# Designing a nanobody against a HicB family antitoxin

The target is a type II toxin-antitoxin system HicB family antitoxin from Bacillota, possibly a single domain of it: MNYEYEADEDGRYAGSIEEIEYIVADGANLEELRANLTHHLMDYVNDYMNEYQRYFNASNTKKHAPYVLRILFEDDAESVASMLHGDAQLE

The starting nanobody is: QVQLVESGGGVVQAGGSLRLSCAASGSSSRIYAVAWYRQAPGNVRRLVAAIKIRRGKTNYEDSVRGRFTISRDNAENTVSLQMNSLKPEDTAIYYCNVASKGYLTLLLGGSWGQGTQVTVSS

Predicted starting complex, target first:
């Protein structure tokens, strides 16, 4: 999975996961941003599985199911974080 | 923190159009995305459209793609949802919300305004 990121006006980074576009985070550096995205992603996966019929029956979240199921089998945050690859936004 | 006021709802015939507005006030620095949601009676609140503020990248639920347009008005510091070709199934209370530090509250709990009612009659 990939995440977009950019520096904001005070030098912090903001980013979002491309495949799950509603997960956003910030951080003081790229390592912190990636860690925060990972944490929010794992929270989302748990919510998805707890409310599976709700999420799978919505067209804008149904497409997340393959990624949710992939992450469900990971044992720890480091394994999940290894699946995230940064993609800088230049403008 | 950030206070959101939705407006522009009403009653309209099928095939008609409405434009919703979302105005943010209060301590609103570092808003990275704005989204519109809707909740029909007896159903859960669901995401309809989102826009990332800096680059204007948009995303839509499939059932509204091509009919609804989310946009930002930088001059008025507002986000709008233009709804065209409205159908009875679009009847719902529409809410806006923002992503600030942390993560966007999509289908999770959070702080919501009162919303704006949209009713589409056949």
């Amino acid at each position: 999975m990939n995440y977009e990121y950019e520096a904001d006006e005070d030098g912090r980074y903001a980013g979002s996961i491309e495949e799950i576009e509603y997960i956003v985070a910030d951080g003081a550096n790229l390592e912190e941003l990636r860690a925060n995205l990972t944490h929010h992603l794992m929270d989302y996966v748990n919510d998805y599985m707890n409310e599976y019929q709700r999420y799978f029956n919505a067209s804008n979240t149904k497409k997340h199911a393959p990624y949710v199921l992939r992450i469900l089998f990971e044992d720890d945050a480091e394994s999940v974080a290894s699946m995230l690859h940064g993609d800088a936004q230049l403008e | 923190q950030v206070q959101l006021v939705e407006s522009g709802g009403g009653v309209v015939q099928a095939g008609g159009s409405l434009r919703l507005s979302c105005a943010a006030s209060g301590s609103s620095s570092r808003i990275y995305a704005v989204a519109w949601y809707r909740q029909a009676p007896g159903n859960v609140r669901r995401l309809v459209a989102a826009i990332k503020i800096r680059r204007g990248k948009t995303n839509y639920e499939d059932s509204v793609r091509g009919r609804f347009t989310i946009s930002r008005d930088n001059a008025e510091n507002t986000v709008s949802l233009q709804m065209n070709s409205l159908k009875p199934e679009d009847t719902a209370i529409y809410y806006c919300n923002v992503a600030s530090k942390g993560y966007l509250t999509l289908l999770l709990g959070g702080s919501w305004g009162q919303g704006t009612q949209v009713t589409v009659s056949s």

The target site spans strands (including Glu6, Ser16 and Val24), helices (His40, Tyr44 and Tyr55) and loops (Glu21 and Tyr22). Numbering is sequential along each chain, without an antibody scheme. All structures and binding effects here are computed, not measured. Each variant is compared with the parent sequence, the best design so far, initially the starting nanobody, which has no reliably predicted pose.

1. What do p.Ala99Ile/p.Leu106Met do in the binder's CDR3 loop? Neither original residue has contacts we can trust. Result: the variant scores below the parent sequence. Its pose is also uncertain, so no structural explanation is available.

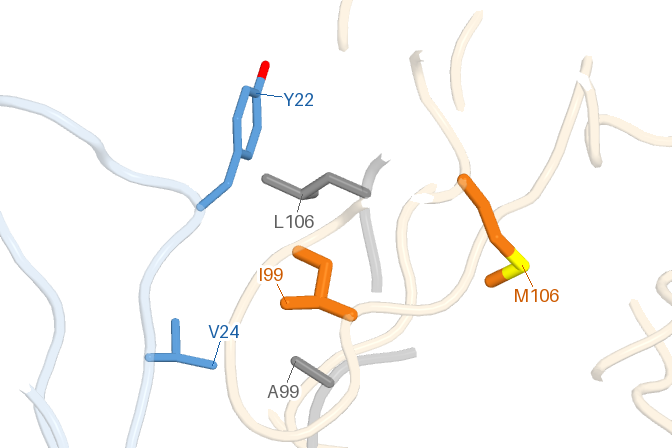
Mutations p.Ala99Ile/p.Leu106Met near target Tyr22 and Val24, with old side chains gray, new ones orange and target residues blue. In every panel, a dashed line is a polar contact in that particular model; the text goes by what most predictions agree on, which may be fewer bonds.

2. How about p.Ser100Asn/p.Lys101Asn/p.Tyr103Ile, also in CDR3? The original contacts are again unknown. Result: predicted binding is weaker, and the nanobody still finds no dependable placement.

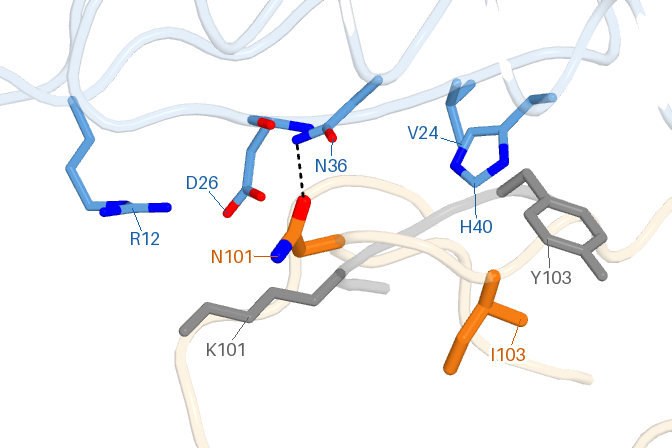
Mutations p.Lys101Asn/p.Tyr103Ile near target Val24, Asp26 and His40.

3. What happens with only p.Ser100Asn/p.Lys101Asn, leaving binder Tyr103 in place? Result: the modelled interaction gets stronger, and this becomes the parent sequence. A pose emerges in which Asn101 rests against target Ala25 and hydrogen-bonds to His40, while Asn100 makes no lasting contact. Asn101 looks like the anchor, though the mutations are not separated. Comparison with variant 2 shows that Ile103 is unfavorable in this background.

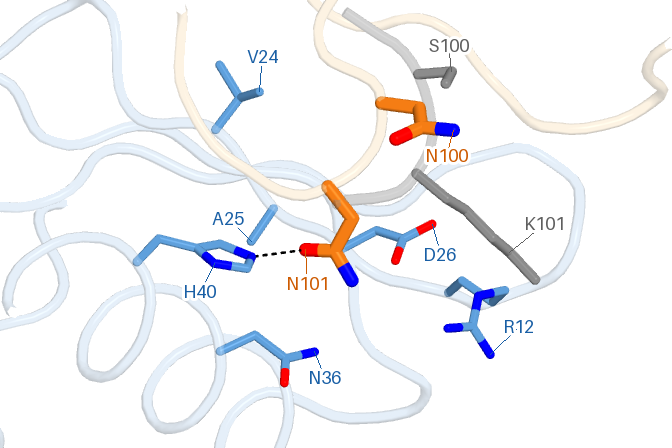
Mutations p.Ser100Asn/p.Lys101Asn near target Ala25, Asp26 and His40.

4. What does p.Leu106Met do alone? Binder Leu106 lies against target Arg54 and Tyr55, hydrogen-bonding to them through its backbone. Result: predicted binding is essentially unchanged, so the parent sequence stays. Met106 has no persistent contact, and binder Arg55 loses its salt bridge to target Glu4. The contacts do not explain why this costs so little.

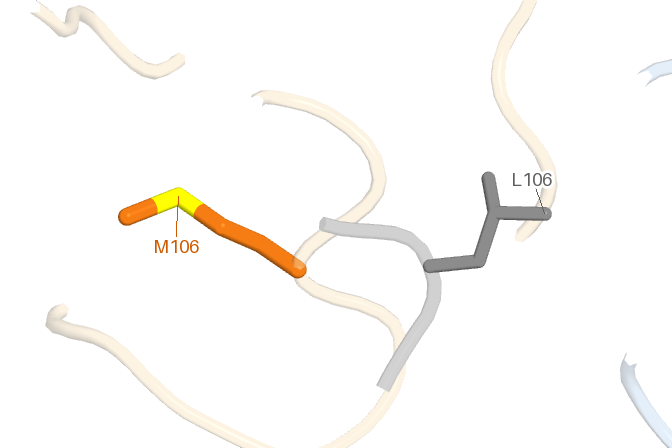
Mutation p.Leu106Met, with the old binder overlaid on the new pose and no target residue close enough to draw.

5. How does p.Gly102Thr fare? The backbone of binder Gly102 hydrogen-bonds to target His40 and the backbone of Val24. Result: the mutation is predicted to weaken binding sharply. The pose becomes unreliable, probably because this close backbone approach leaves no room for a side chain.

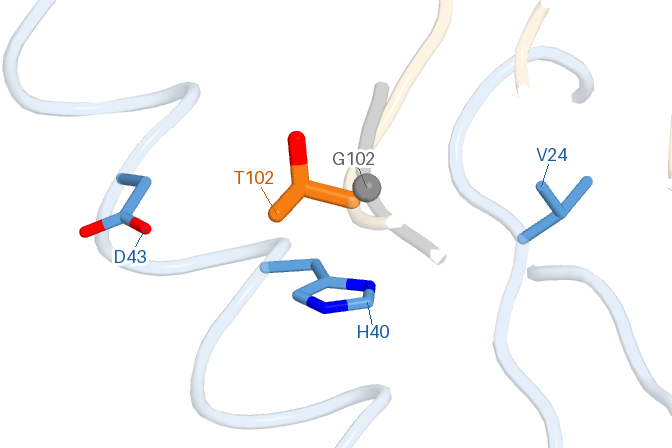
Mutation p.Gly102Thr near target Val24, His40 and Asp43.

6. What about p.Ala33Met in CDR1? Binder Ala33 only grazes target Val24. Result: the mutation is predicted to boost binding and is carried forward. Met33 reaches target Tyr22 and Val24, plausibly covering hydrophobic surface that alanine leaves open. Binder Lys57 also gains a salt bridge to target Glu4.

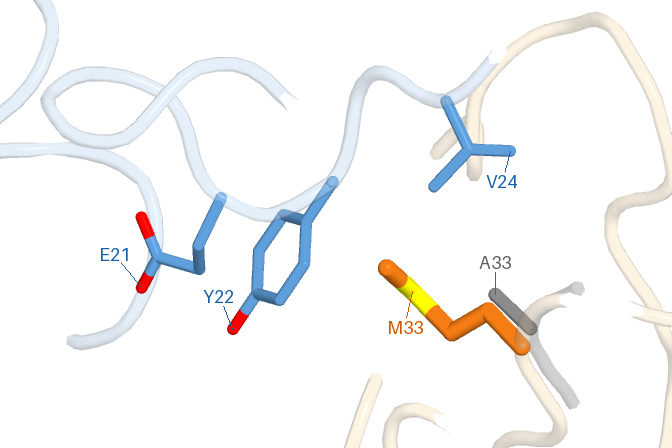
Mutation p.Ala33Met near target Glu21, Tyr22 and Val24.

7. How do p.Ala99Ile/p.Tyr103Ile/p.Leu106Met behave in this background? Binder Ala99 brushes target Val24, and Leu106 sits against target Arg54 and Tyr55. Binder Tyr103 contacts target Ile23, His40, Asp43 and Tyr44, and hydrogen-bonds to Asp47. Result: the variant scores above the parent sequence and replaces it. Ile99 packs against target Val24, Ile103 retains His40, Asp43 and Tyr44, and Met106 moves onto Asp43, Tyr44 and Asp47. The smaller residue at 103 may make room for methionine, but no mutation can be credited individually. All three appeared in rejected variants, so context matters.

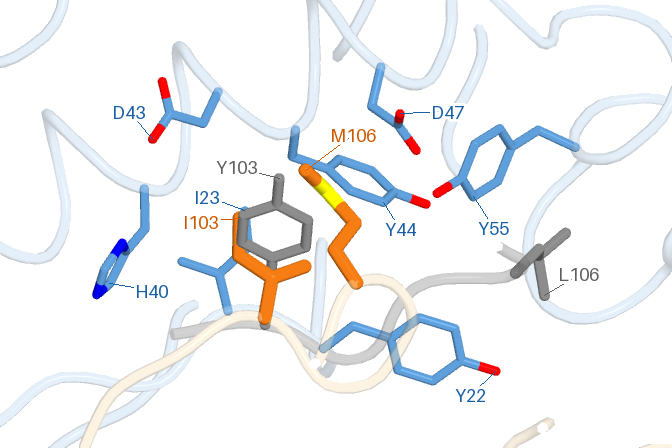
Mutations p.Tyr103Ile/p.Leu106Met near target His40, Asp43, Tyr44 and Asp47.

8. What follows from p.Asn101Leu? Binder Asn101 touches target Ala25 and hydrogen-bonds to His40. Result: predicted binding is much weaker, with no trustworthy pose. Leucine is similar in size but nonpolar, which suggests that the hydrogen bond matters.

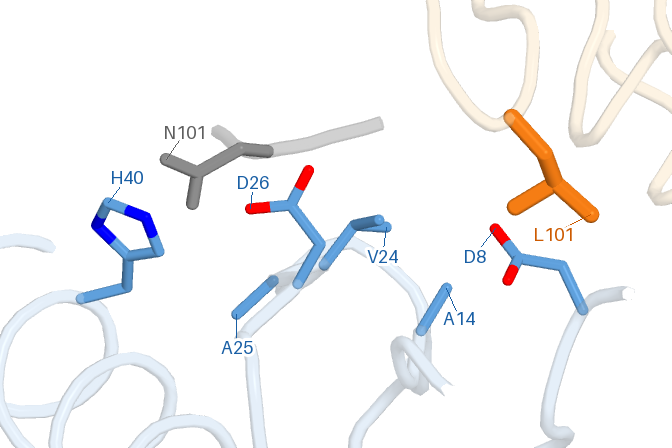
Mutation p.Asn101Leu overlaid on the parent's pose, near target Ala25, Asp26 and His40.

9. What is the effect of p.Tyr32Phe/p.Leu104Phe? Binder Tyr32 covers target Glu6, Ala14, Gly15, Ser16 and Val24, hydrogen-bonding to Ser16. Binder Leu104 holds target Tyr22 through packing and a backbone hydrogen bond. Result: the variant scores far below the parent sequence. Phe32 keeps the packing but loses its hydrogen bond, while Phe104 does the reverse. Either loss could be responsible.

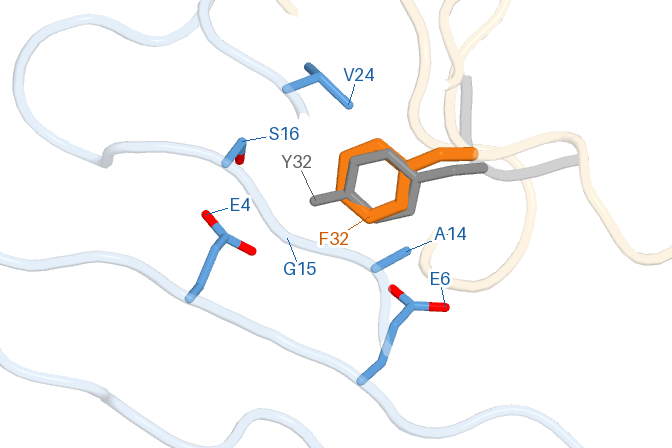
Mutation p.Tyr32Phe near target Glu6, Ser16 and Val24.

10. What about p.Tyr32Leu/p.Asn100Ile/p.Asn101Trp? Binder Tyr32 and Asn101 hydrogen-bond to target Ser16 and His40 respectively, while Asn100 skims target Val24, Ala25 and Asp26. Result: the modelled interaction gets much weaker. No pose is dependable, perhaps because these hydrophobic replacements sacrifice both hydrogen bonds.

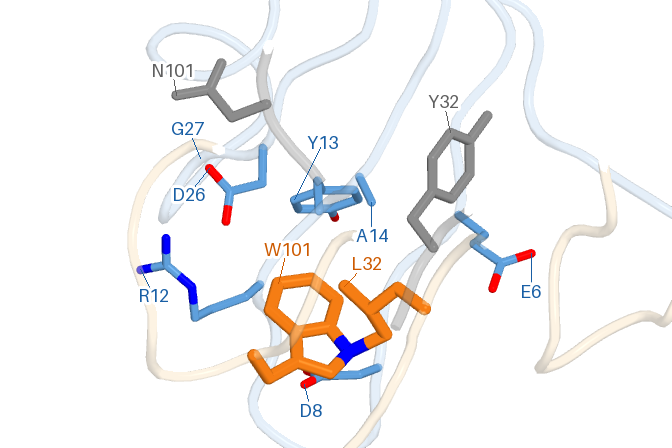
Mutations p.Tyr32Leu/p.Asn101Trp near target Glu6, Ala14 and Asp26.

11. How does p.Tyr32Asp compare? It replaces the binder ring lying across the target's strands. Result: the mutation is predicted to diminish binding greatly. Asp32 makes only a glancing contact with target Ala14. It is probably too short, and its charge ill suited to an acidic neighborhood.

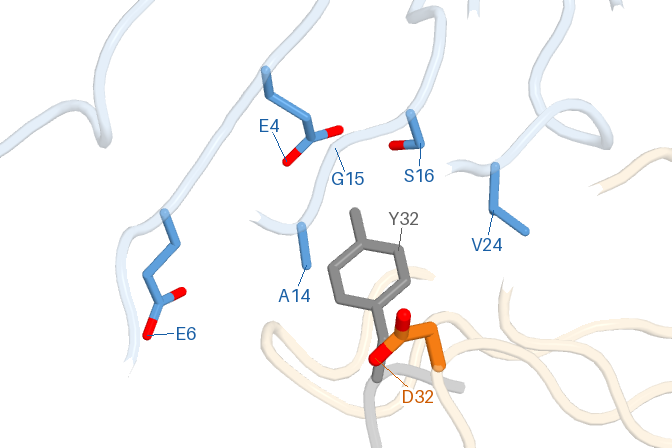
Mutation p.Tyr32Asp near target Glu4, Glu6, Ala14 and Ser16.

12. What do p.Arg54Lys/p.Ile103Tyr change? In CDR2, binder Arg54 forms a salt bridge with target Glu6 and a hydrogen bond to Ala7's backbone. Binder Ile103 rests on target His40, Asp43 and Tyr44. Result: predicted binding is weaker. Lys54 switches its salt bridge to target Asp8 and loses the backbone bond. Tyr103 regains target Ile23 and Asp47, but binder Met106 leaves target Tyr44. Added contacts at one position evidently need not improve the whole.

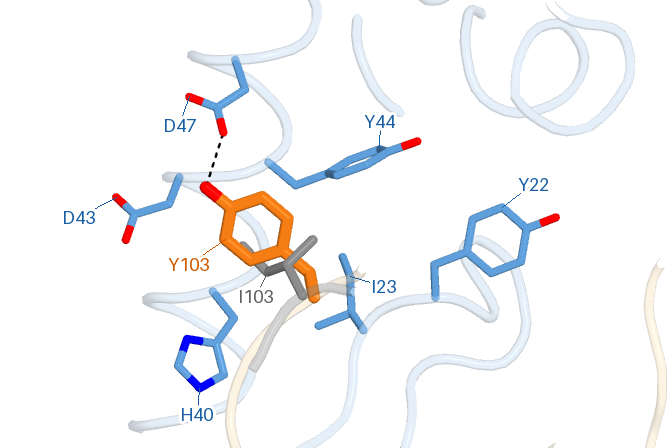
Mutation p.Ile103Tyr near target Ile23, His40, Tyr44 and Asp47.

13. How much difference does p.Thr105Ser make? Binder Thr105 nestles against target Tyr22 and Tyr55, hydrogen-bonding to the latter. Result: the variant scores below the parent sequence. Ser105 only brushes target Asp47 and Tyr55, suggesting that threonine's methyl group supplies packing and positions the hydroxyl.

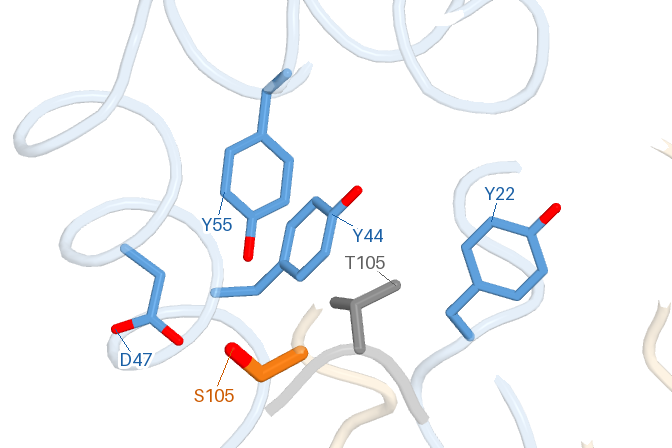
Mutation p.Thr105Ser near target Tyr22, Asp47 and Tyr55.

14. What does p.Tyr32Arg do? A positive charge replaces the binder tyrosine that reaches target Ser16. Result: the modelled interaction gets weaker. Arg32 forms salt bridges with target Asp8 and Asp26 but keeps only Ala14 of the old packing. Charge pairing apparently does not repay the loss of the ring and its hydroxyl.

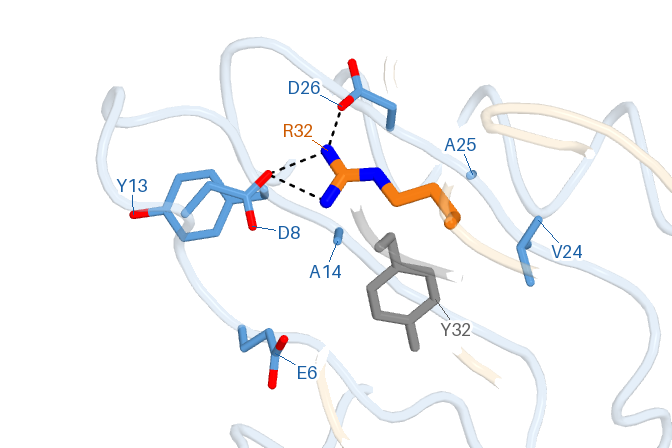
Mutation p.Tyr32Arg near target Asp8, Ala14 and Asp26.

15. How do p.Asn100Tyr/p.Gly102Tyr fare? Binder Asn100 is in light contact with the target strand, and Gly102 pairs with the backbone of target Val24. Result: predicted binding is far weaker, and the pose is uncertain. Crowding at 102 would fit variant 5, though Tyr100 may contribute.

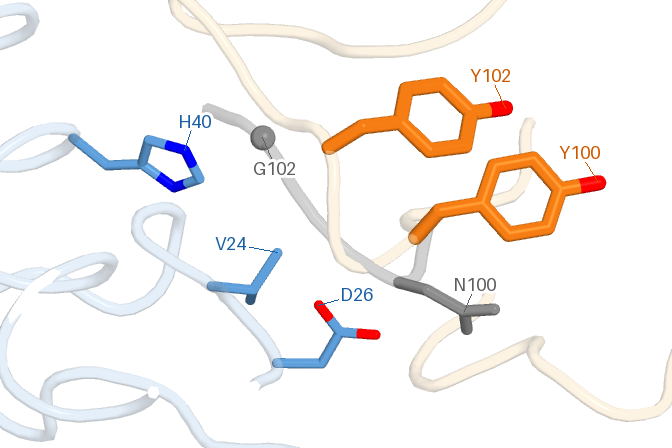
Mutations p.Asn100Tyr/p.Gly102Tyr near target Val24, Asp26 and His40.

16. What comes of p.Lys57Val/p.Asn100Val/p.Thr105Pro? Binder Lys57 pairs with target Glu4, Asn100 skims the strand, and Thr105 engages target Tyr22 and Tyr55. Result: together they are predicted to weaken binding greatly. Val57 and Pro105 have no stable contacts, and Val100 just grazes target Val24. The lost salt bridge and tyrosine contacts are likely causes.

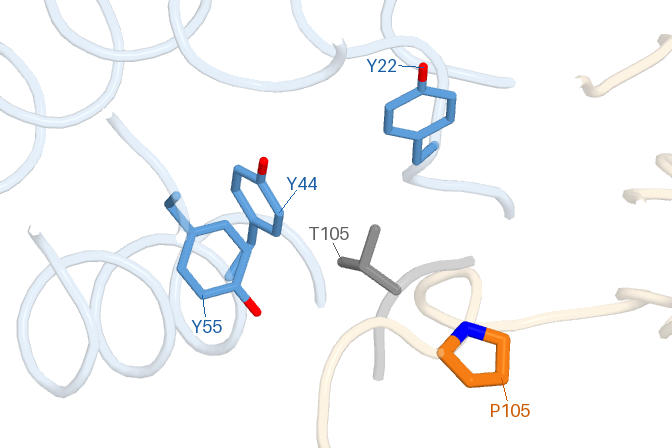
Mutation p.Thr105Pro near target Tyr22, Tyr44 and Tyr55.

17. What about p.Asn101Lys/p.Ile103Tyr/p.Met106Pro? Binder Asn101 hydrogen-bonds to target His40, while Ile103 and Met106 line the same helix. Result: the variant scores far below the parent sequence. The pose shifts, with Lys101 forming a salt bridge to target Asp8, Tyr103 scarcely reaching His40, and Pro106 disengaged. Losing hold of the helix probably outweighs the new charge pair.

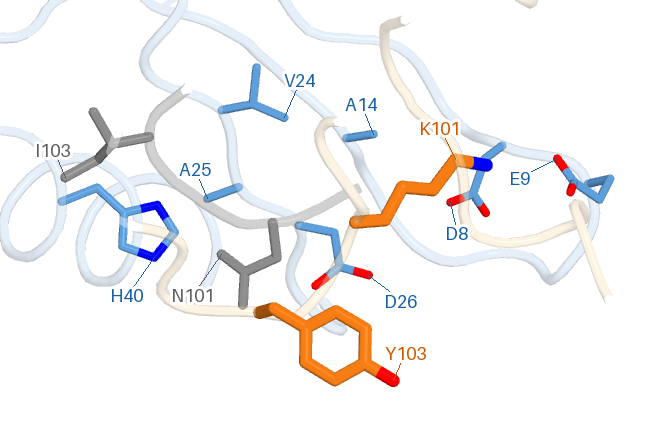
Mutations p.Asn101Lys/p.Ile103Tyr near target Asp8, Asp26 and His40.

18. What does p.Ala50Trp do in CDR2? Binder Ala50 has no consistent target contact. Result: the mutation is predicted to strengthen binding greatly and is kept. Trp50 packs against target Glu21, which gains salt bridges to binder Lys52 and Lys57. The large ring may fill a gap and hold the glutamate where the lysines can reach it.

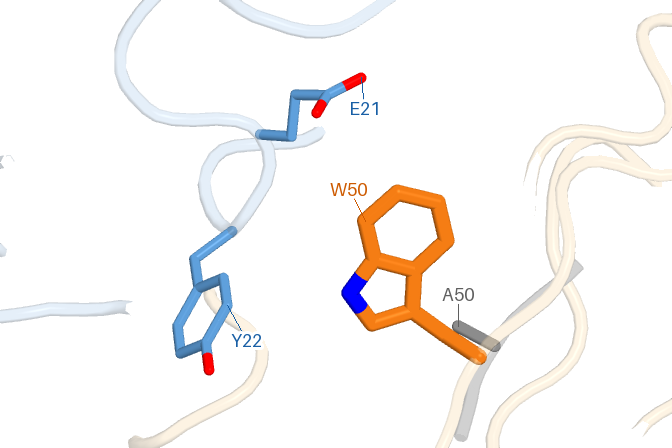
Mutation p.Ala50Trp near target Glu21 and Tyr22.

Variant 18 is the best design overall, with a confidently modelled interface and far stronger predicted binding than the start. It carries p.Ala33Met/p.Ala50Trp/p.Ala99Ile/p.Ser100Asn/p.Lys101Asn/p.Tyr103Ile/p.Leu106Met.

Its sequence is: QVQLVESGGGVVQAGGSLRLSCAASGSSSRIYMVAWYRQAPGNVRRLVAWIKIRRGKTNYEDSVRGRFTISRDNAENTVSLQMNSLKPEDTAIYYCNVINNGILTMLLGGSWGQGTQVTVSS

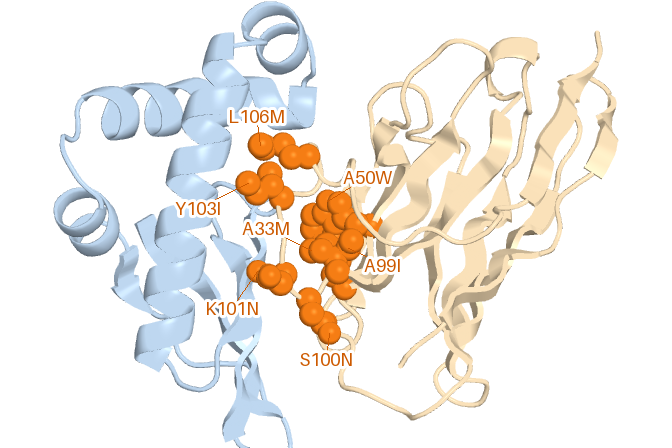
The final complex, with the target pale blue, the binder pale orange and side chains that differ from the start as orange spheres.

The predictions favor a CDR3 that pairs its backbone with the target, through binder Asn100, Gly102 and Leu104 against target Asp26, Val24 and Tyr22. Binder position 101 suits asparagine, which hydrogen-bonds to target His40, and 102 suits glycine. Binder Ile103 and Met106 cover the adjoining helix, while Thr105 meets target Tyr22 and Tyr55.

The models also favor tyrosine at binder 32 for flat packing and a hydrogen bond to target Ser16, hydrophobic side chains at 33 and 99 over target Val24, and tryptophan at 50 against target Glu21. Positive binder residues at 52, 54, 55 and 57 complement the acidic patch of target Glu4, Glu6 and Glu21.

The predictions argue against adding a side chain at binder 102, making 101 hydrophobic, trimming Thr105, or trading Tyr32 for a charged residue, even one that forms new salt bridges.